Q: The target is a bacterial DUF5655 domain-containing protein, possibly just one domain of it, with the sequence: MEQCHFQDTYPIYSKEFPKTHVAFQNVDEICSYFCDQIENHPFARYVSTFDHYEHTVGIDEGLIDKAIMAAKVVLFCFGKKLTDPRVLSVRPRAIGICETDTHYVVSFLEAPNPLLTEILIKWVSDIKAVPA

The starting design is a 64-residue minibinder: SMTLDEQHEFLVKLLRYLKQILDIFKEKGVENVPEEMKEEYVEVVKIIHEQLEKFAEDLKGGNQ

Predicted structure:
Amino acid sequence: MEQCHFQDTYPIYSKEFPKTHVAFQNVDEICSYFCDQIENHPFARYVSTFDHYEHTVGIDEGLIDKAIMAAKVVLFCFGKKLTDPRVLSVRPRAIGICETDTHYVVSFLEAPNPLLTEILIKWVSDIKAVPA
Amino acid sequence: SMTLDEQHEFLVKLLRYLKQILDIFKEKGVENVPEEMKEEYVEVVKIIHEQLEKFAEDLKGGNQ
Repeated sequence: MEQCHFQDTYPIYSKEFPKTHVAFQNVDEICSYFCDQIENHPFARYVSTFDHYEHTVGIDEGLIDKAIMAAKVVLFCFGKKLTDPRVLSVRPRAIGICETDTHYVVSFLEAPNPLLTEILIKWVSDIKAVPA
Repeated sequence: SMTLDEQHEFLVKLLRYLKQILDIFKEKGVENVPEEMKEEYVEVVKIIHEQLEKFAEDLKGGNQ
């Protein structure tokens, strides 16, 4: 998994998976994989899964790149404490899962908590290990 | 309050999380991890200690 800068500004982590290299058949199965990881963590809570493809289709003058076939965002919270009101600008966290005709693209913003960033890197890395 | 089964599940999740933190320490070297990770490790250890004592007490109490 690589760190890069989205639009030359925002540090994100991103990984592309050729569909032939993973057991998952669609974006929903990858979303379910992340929901399982979230449920198995003592201080993580699933919030929602947002269908960004359907959202954009429903927007007047909405535009989706021709190569994009599905796009979902898994929203979750991580942590034990709410001690600074400004934390709400960086929680909940989001994992983007996008499908093209040949790949899945999984990405997320670097978290202010570096432990969460490492956890997410590991969760994404383990996608290849999921059996068929 | 938590049932014995819920306490057991929470302990398993906590221990799994503690192992994940230790694996990160091993991979990066303890001297190289951000201070926030060390603080989280210490806090998780405290929570595990409290939950282990509670689970042991509830097992002794014979609650069904």

How does it sit on the target?

A: It uses two helices. On the first, F10, L14 and Y17 gather around the target's P42 and F43 loop, K13 and R16 hydrogen-bond to the target's backbone, and K28 pairs with the target's E118. The connecting loop and second helix cover the target's P114 and L115, while the binder's E40 and E43 reach the target's K80. All structures and binding effects here are computed predictions, not measurements.

Q: The first step is E53->A, on the second helix, where the glutamate has no lasting contact with the target. What happens?

A: Predicted binding is unchanged, and the change is not kept. Alanine makes no contact either, so this side chain probably matters little to the interface.

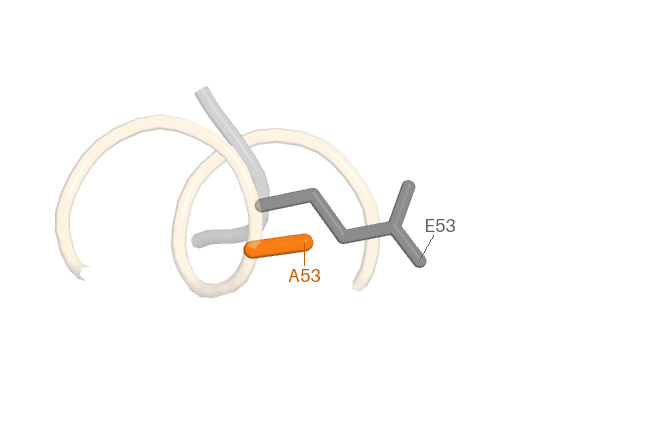
E53->A, with no target residue near enough to draw; in the close-ups, old side chains are gray, new ones orange and target residues blue. The close-ups each come from a single predicted structure, whose polar contacts are dashed; only those that persist from model to model count as bonds in the text.

Q: What about I21->A? This first-helix isoleucine rests against the target's L115.

A: The design ranks worse and can no longer be placed reliably on the target. Alanine removes most of a hydrophobic side chain, whose bulk may support the interface or the fit between the binder's own helices.

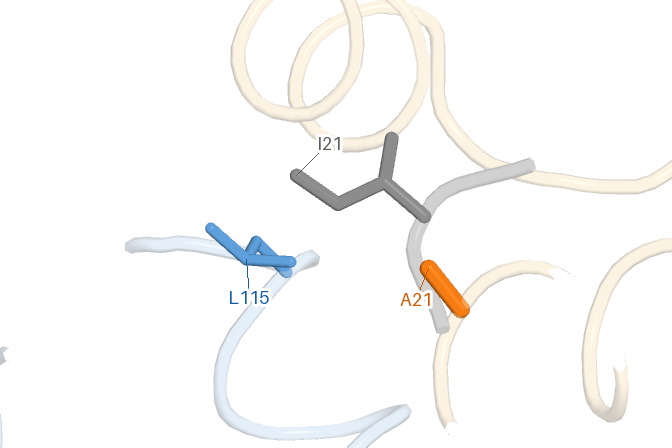
I21->A beside the target's L115.

Q: Next is F10->R + Y17->L. F10 lies against the target's P42 and F43, and Y17 spans its H41, P42, F43, F78 and L115.

A: The pair underperforms in silico. R10 only grazes the loop, and L17 keeps H41, P42 and F43 but reaches neither F78 nor L115. The binder's E40 trades its salt bridge to the target's K80 for a hydrogen bond to N113. Broad aromatic rings probably cover this nonpolar patch better, though either change could be responsible.

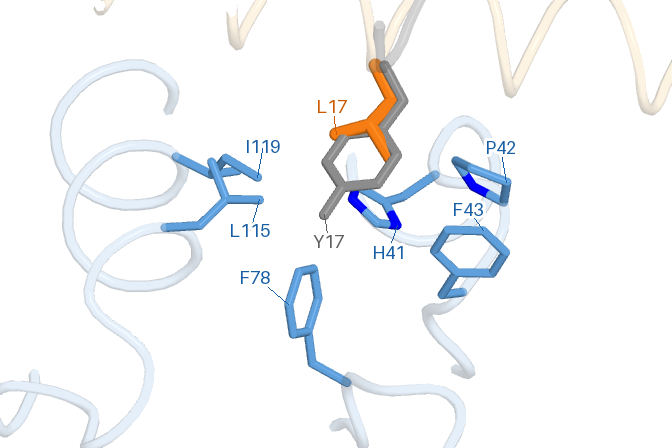
Y17->L among the target's H41, P42, F43, F78 and L115.

Q: And E43->D? The binder's E43 forms salt bridges with the target's K80 and K81.

A: It ranks about level, so E43 stays. Aspartate keeps the charge but is one carbon shorter and hardly reaches either lysine. That suggests these salt bridges contribute little, as is common for charges exposed to water.

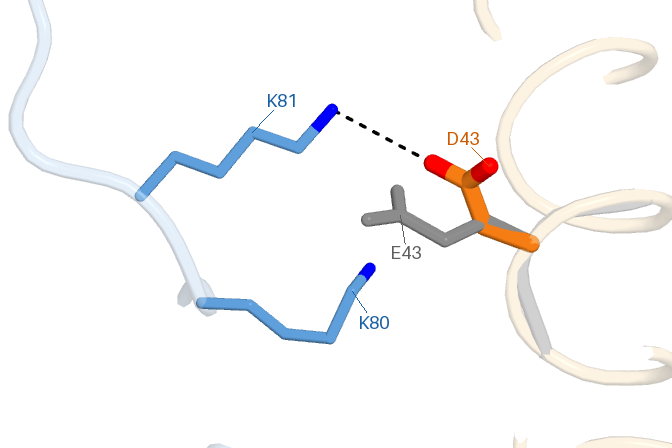
E43->D near the target's K80 and K81.

Q: How does I21->V + M37->Q + E40->Y fare? All three original residues touch the target's L115; M37 also meets its P114, and E40 pairs with its K80.

A: Predicted binding is greatly reduced, and no dependable bound arrangement emerges. Shrinking one side chain, making another polar and adding a bulky ring may together spoil the fit around L115, but their shares cannot be separated here.

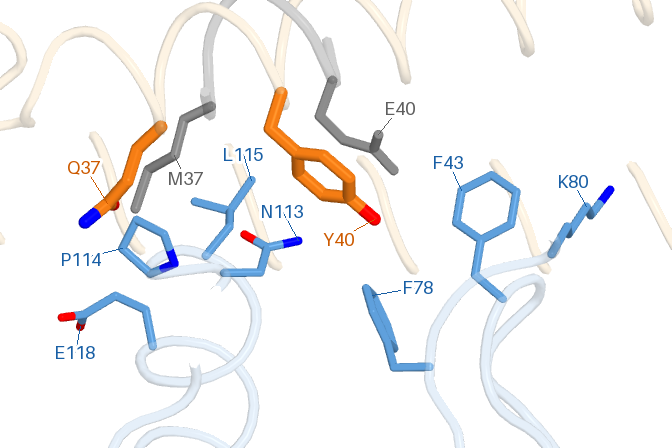
M37->Q and E40->Y near the target's K80, P114, L115 and E118.

Q: What does M37->Q do alone, replacing that second-helix methionine over the target's P114 and L115?

A: It ranks lower, though less severely than the triple change. Q37 still touches L115, but both it and the binder's P34 lose P114. A polar amide is probably a poorer cover for proline and leucine than methionine's flexible, oily chain.

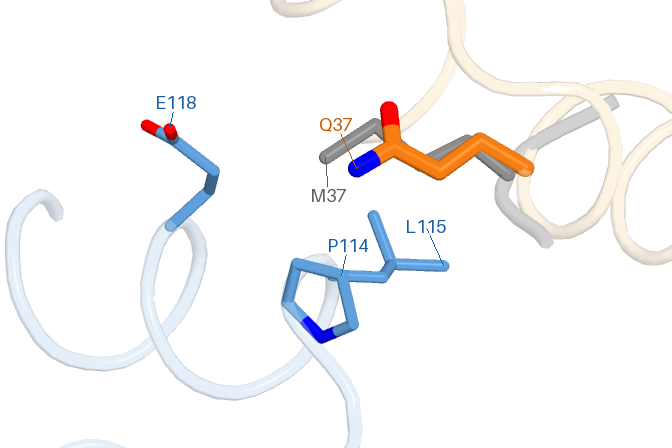
M37->Q beside the target's P114, L115 and E118.

Q: Now K13->E. The lysine hydrogen-bonds to the backbone of the target's E39 and lies along its N40, H41 and P42.

A: This ranks worse, and the binder's position becomes uncertain. Lysine can donate a hydrogen bond to a backbone carbonyl at the end of a long reach. Glutamate cannot, and it puts a negative charge near the target's E39, so both effects may count.

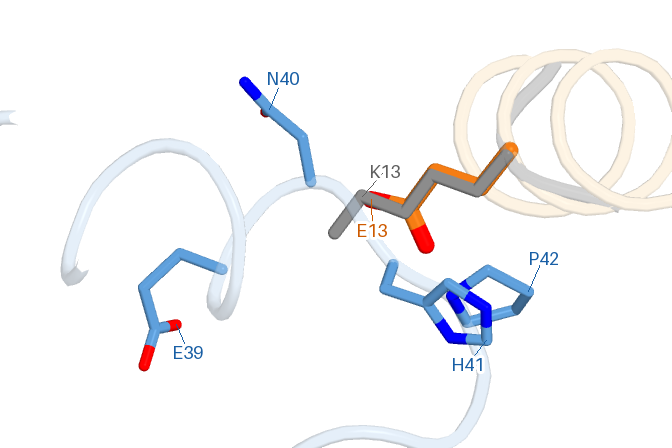
K13->E by the target's E39, N40, H41 and P42.

Q: Then comes F10->Y + L14->F + E43->D. F10 and L14 share the target's P42 and F43, while E43 pairs with its K80 and K81.

A: Predicted binding is reduced, with no trustworthy placement to inspect. Since E43->D is neutral alone, the two larger side chains might be crowding the loop, or the changes may be harmful only in combination.

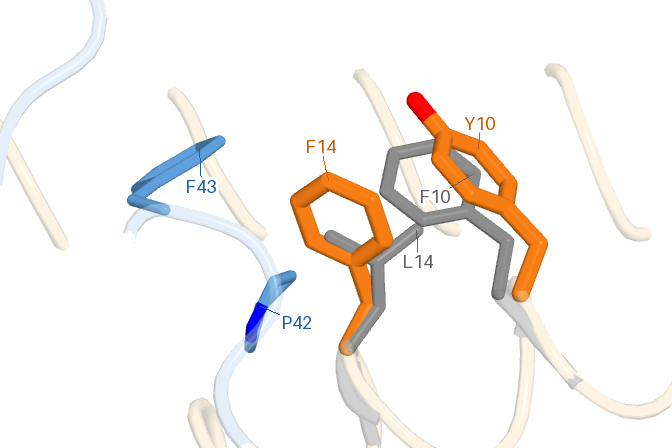
F10->Y and L14->F at the target's P42 and F43.

Q: What of I24->H, where the first-helix isoleucine leans on the target's E118?

A: It underperforms in silico, and the complex cannot be modelled with confidence. Histidine's flat, polar ring may fit less well than a branched hydrocarbon against the target's helix.

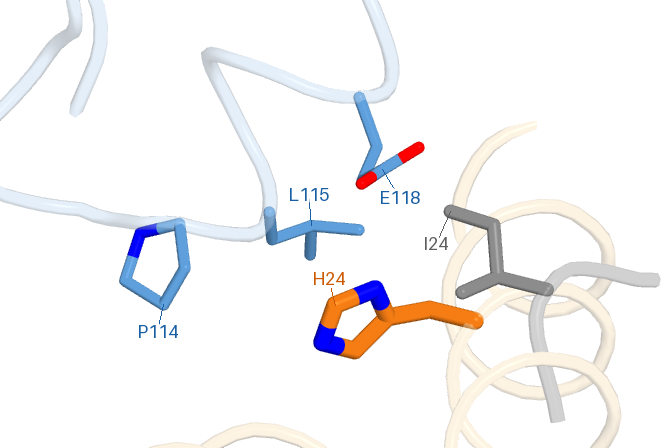
I24->H near the target's P114, L115 and E118.

Q: Consider F10->Y + L14->F + K28->R. The first two positions again face the target's P42 and F43, and K28 makes a salt bridge with its E118.

A: The ranking holds steady, so the starting design remains the best design so far. F14 covers P42 and F43, Y10 loses regular contact, and R28 keeps the salt bridge. The binder's Y17 shifts from the target's F78 and L115 to I119, while Q20 and I24 gain the target's K122. The aromatic pair can evidently be accommodated in this setting, so crowding alone does not explain its earlier result.

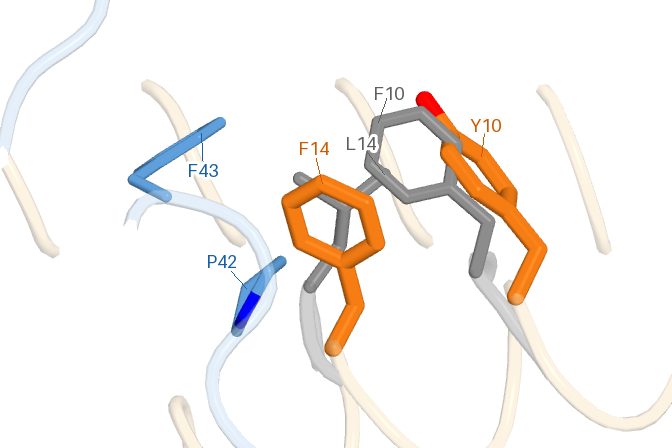
F10->Y and L14->F against the target's P42 and F43.

Q: Next, P34->A + M37->N + I47->V. The loop residue P34 touches the target's P114, M37 covers its P114 and L115, and I47 meets its K80.

A: The design ranks lower, and how it would dock is unclear. Asparagine at 37 echoes the polar glutamine tried there, but losing proline may also loosen the binder's loop, and valine has less reach. No single cause is isolated.

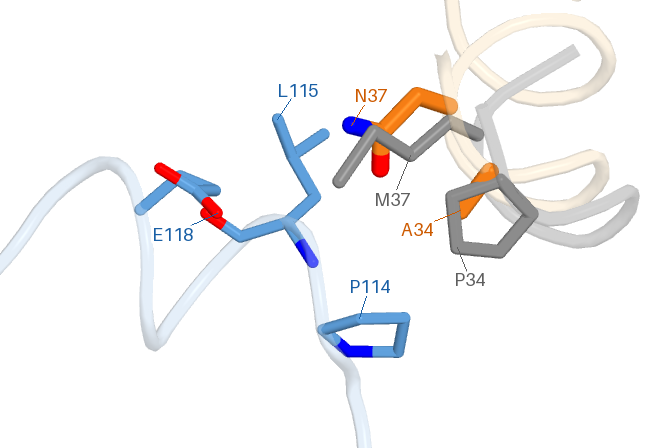
P34->A and M37->N near the target's P114, L115 and E118.

Q: And L59->K, late in the second helix, where leucine makes no regular contact with the target?

A: It outperforms the start in silico and becomes the best design so far. K59 also stays clear of the target, so contacts do not explain the gain. A charged side chain may simply suit this part of the binder's surface.

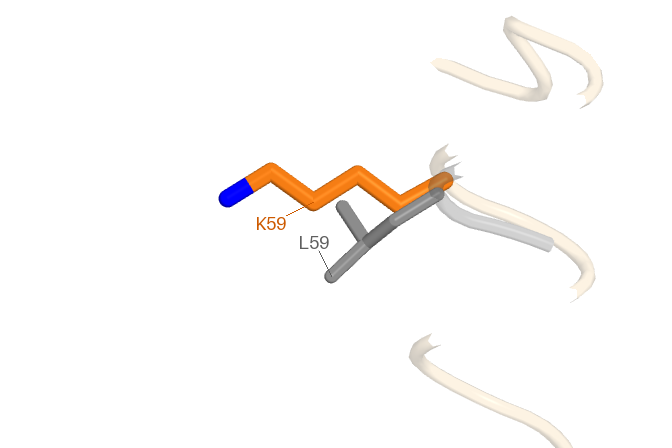
L59->K, with no target residue close enough to be drawn.

Q: On that background, what about I21->M + E40->A? Both original residues touch the target's L115, and E40 also pairs with its K80.

A: Predicted binding is improved, and both changes carry forward. A40 keeps L115 without the salt bridge, while M21 has no lasting target contact. The binder's Y17 moves from the target's F78 and L115 to I119, and Q20 and I24 gain its K122. A similar shift accompanies the neutral step containing K28->R, so it cannot be the whole explanation. Since methionine is tolerated here and alanine fares poorly, bulk at 21 may matter more than touching L115.

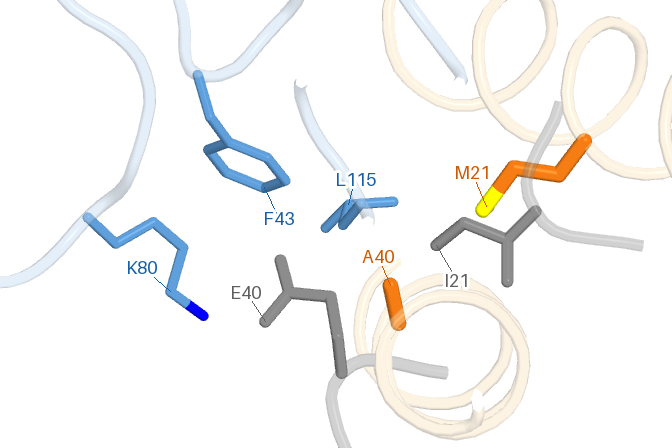
I21->M and E40->A near the target's F43, K80 and L115.

Q: Now H8->A + A40->E. H8, on the first helix, has no steady partner on the target, and A40 sits against the target's L115.

A: This ranks worse than the best design so far. A8 makes no contact, and E40 restores the salt bridge to the target's K80 while keeping L115. The cost of holding a charge beside a leucine may outweigh that pairing, although H8->A could affect the binder itself.

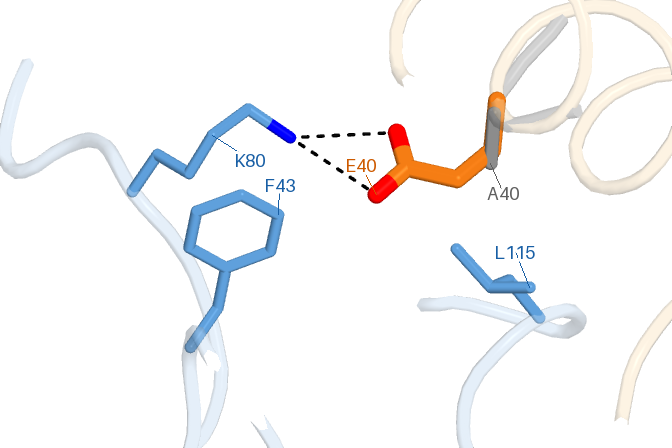
A40->E near the target's F43, K80 and L115.

Q: How about F10->Y + K28->I + A40->E? F10 contacts the target's P42 and F43, K28 pairs with its E118, and A40 touches its L115.

A: The combination underperforms in silico. Y10 keeps both loop contacts and E40 regains the target's K80, but I28 merely brushes E118 and cannot form a salt bridge. The binder's Y17 slips from the target's I119 back to L115. Both steps that restore E40 rank lower, which hints that alanine suits the position, though neither isolates it.

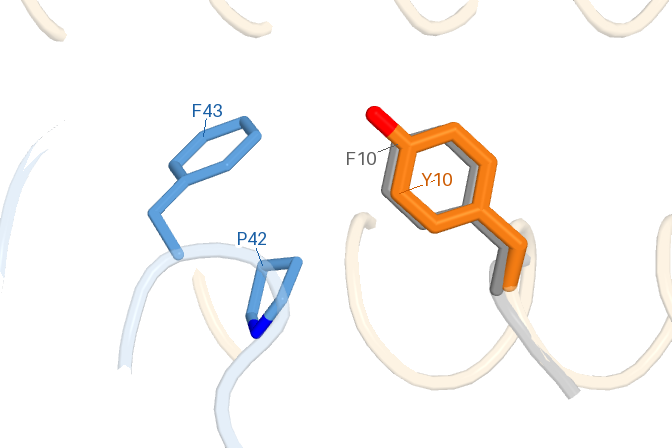
F10->Y beside the target's P42 and F43.

Q: What follows from L14->Y + E36->D? L14 lies on the target's P42 and F43, and in the best design so far, the second helix's E36 touches the target's P114.

A: It ranks far lower. Y14 keeps the loop contacts and adds a hydrogen bond to the target's K80, but the binder's F10 loses P42 and F43, and K13 loses the target's H41. D36 only skims the target's N113 and L115. Tyrosine may be displacing its neighbors, though the shorter acid could contribute too.

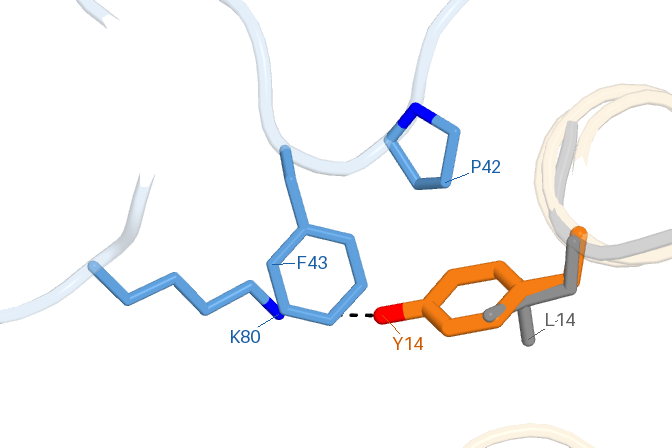
L14->Y with the target's P42, F43 and K80.

Q: And K13->H, replacing the lysine that bonds to the backbone of the target's E39 and lines its N40, H41 and P42?

A: Predicted binding is sharply reduced, and the binder finds no convincing position. Histidine is shorter, stiffer and mostly uncharged. Together with the glutamate result, this suggests that the site needs lysine's reach and positive, hydrogen-bonding tip.

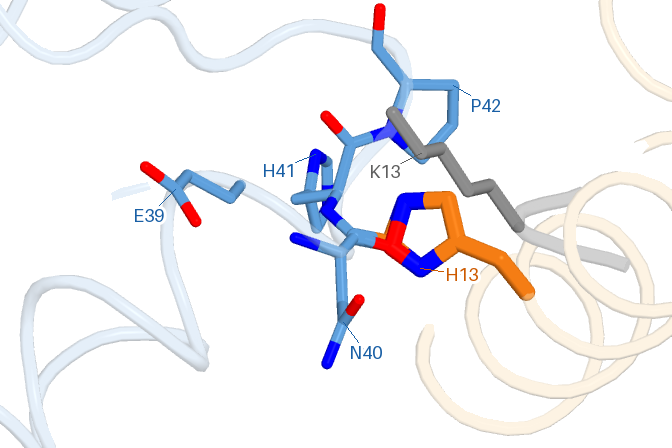
K13->H alongside the target's E39, N40, H41 and P42.

Q: Next is R16->N + N63->K. R16 by now only grazes the target's N40, and N63, near the binder's end, has no regular contact.

A: Predicted binding is essentially unchanged, and neither change is kept. N16 grazes N40 too, and K63 remains out of contact. The target's K122 swaps its salt bridge from the binder's E27 to D23, so one charge pair may simply stand in for another.

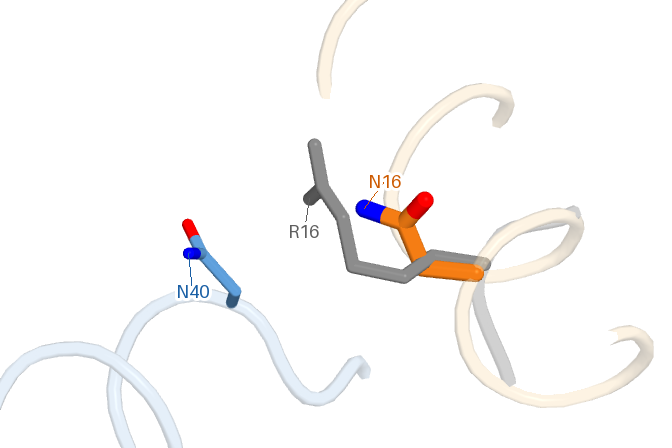
R16->N near the target's N40.

Q: What about Q20->L + E36->N + G61->N? Q20 lies against the target's I119 and K122 and hydrogen-bonds to its W123. E36 touches the target's P114, and G61 has no lasting contact.

A: This ranks better, and all three changes are kept. L20 retains I119 and K122 without the hydrogen bond, N36 hydrogen-bonds to the target's N113, and N61 stays away from the interface. The binder's E27 settles against K122, while A40 leaves the target's L115. Leucine plausibly suits isoleucine and the hydrocarbon stem of lysine, but the credit cannot be divided among the changes.

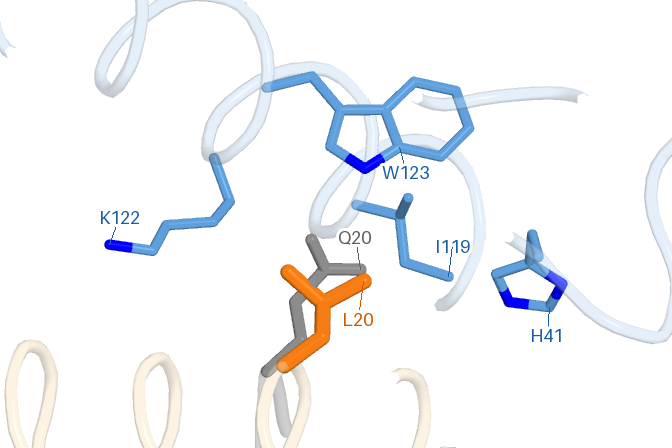
Q20->L among the target's H41, I119, K122 and W123.

Q: Which design is best overall?

A: That one, combining Q20->L + I21->M + E36->N + E40->A + L59->K + G61->N. It ranks far higher than the start and has a confidently predicted interface. Its sequence is: SMTLDEQHEFLVKLLRYLKLMLDIFKEKGVENVPENMKEAYVEVVKIIHEQLEKFAEDKKNGNQ

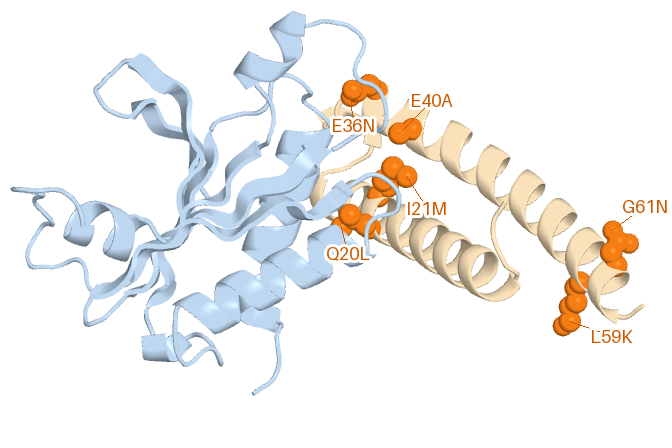
The whole final complex, with the target pale blue, the binder pale orange and side chains that differ from the start as orange spheres.

Q: So what does this target want from a binder?

A: The predictions favor nonpolar cover for the target's P42 and F43 loop, supplied by the binder's F10, L14 and Y17, with K13 reaching the backbone of the target's E39. Along the target's L115, E118, I119 and K122, they favor hydrophobic side chains at binder positions 20, 24 and 37. At the edges, the binder's K28 and E27 pair with the target's E118 and K122, P34 meets its P114, and N36 bonds to its N113. The best design also has a bulky residue at 21, a small one at 40 and lysine at 59, though none is a steady contact.

The clearest things to avoid are glutamate or histidine at 13, alanine at 21, histidine at 24 and a polar amide at 37. Tyrosine at 14 and loss of the rings at 10 and 17 are suspect, but appear only in combinations. Polar bonds to the target's K80 seem not worth pursuing at the expense of the nonpolar fit.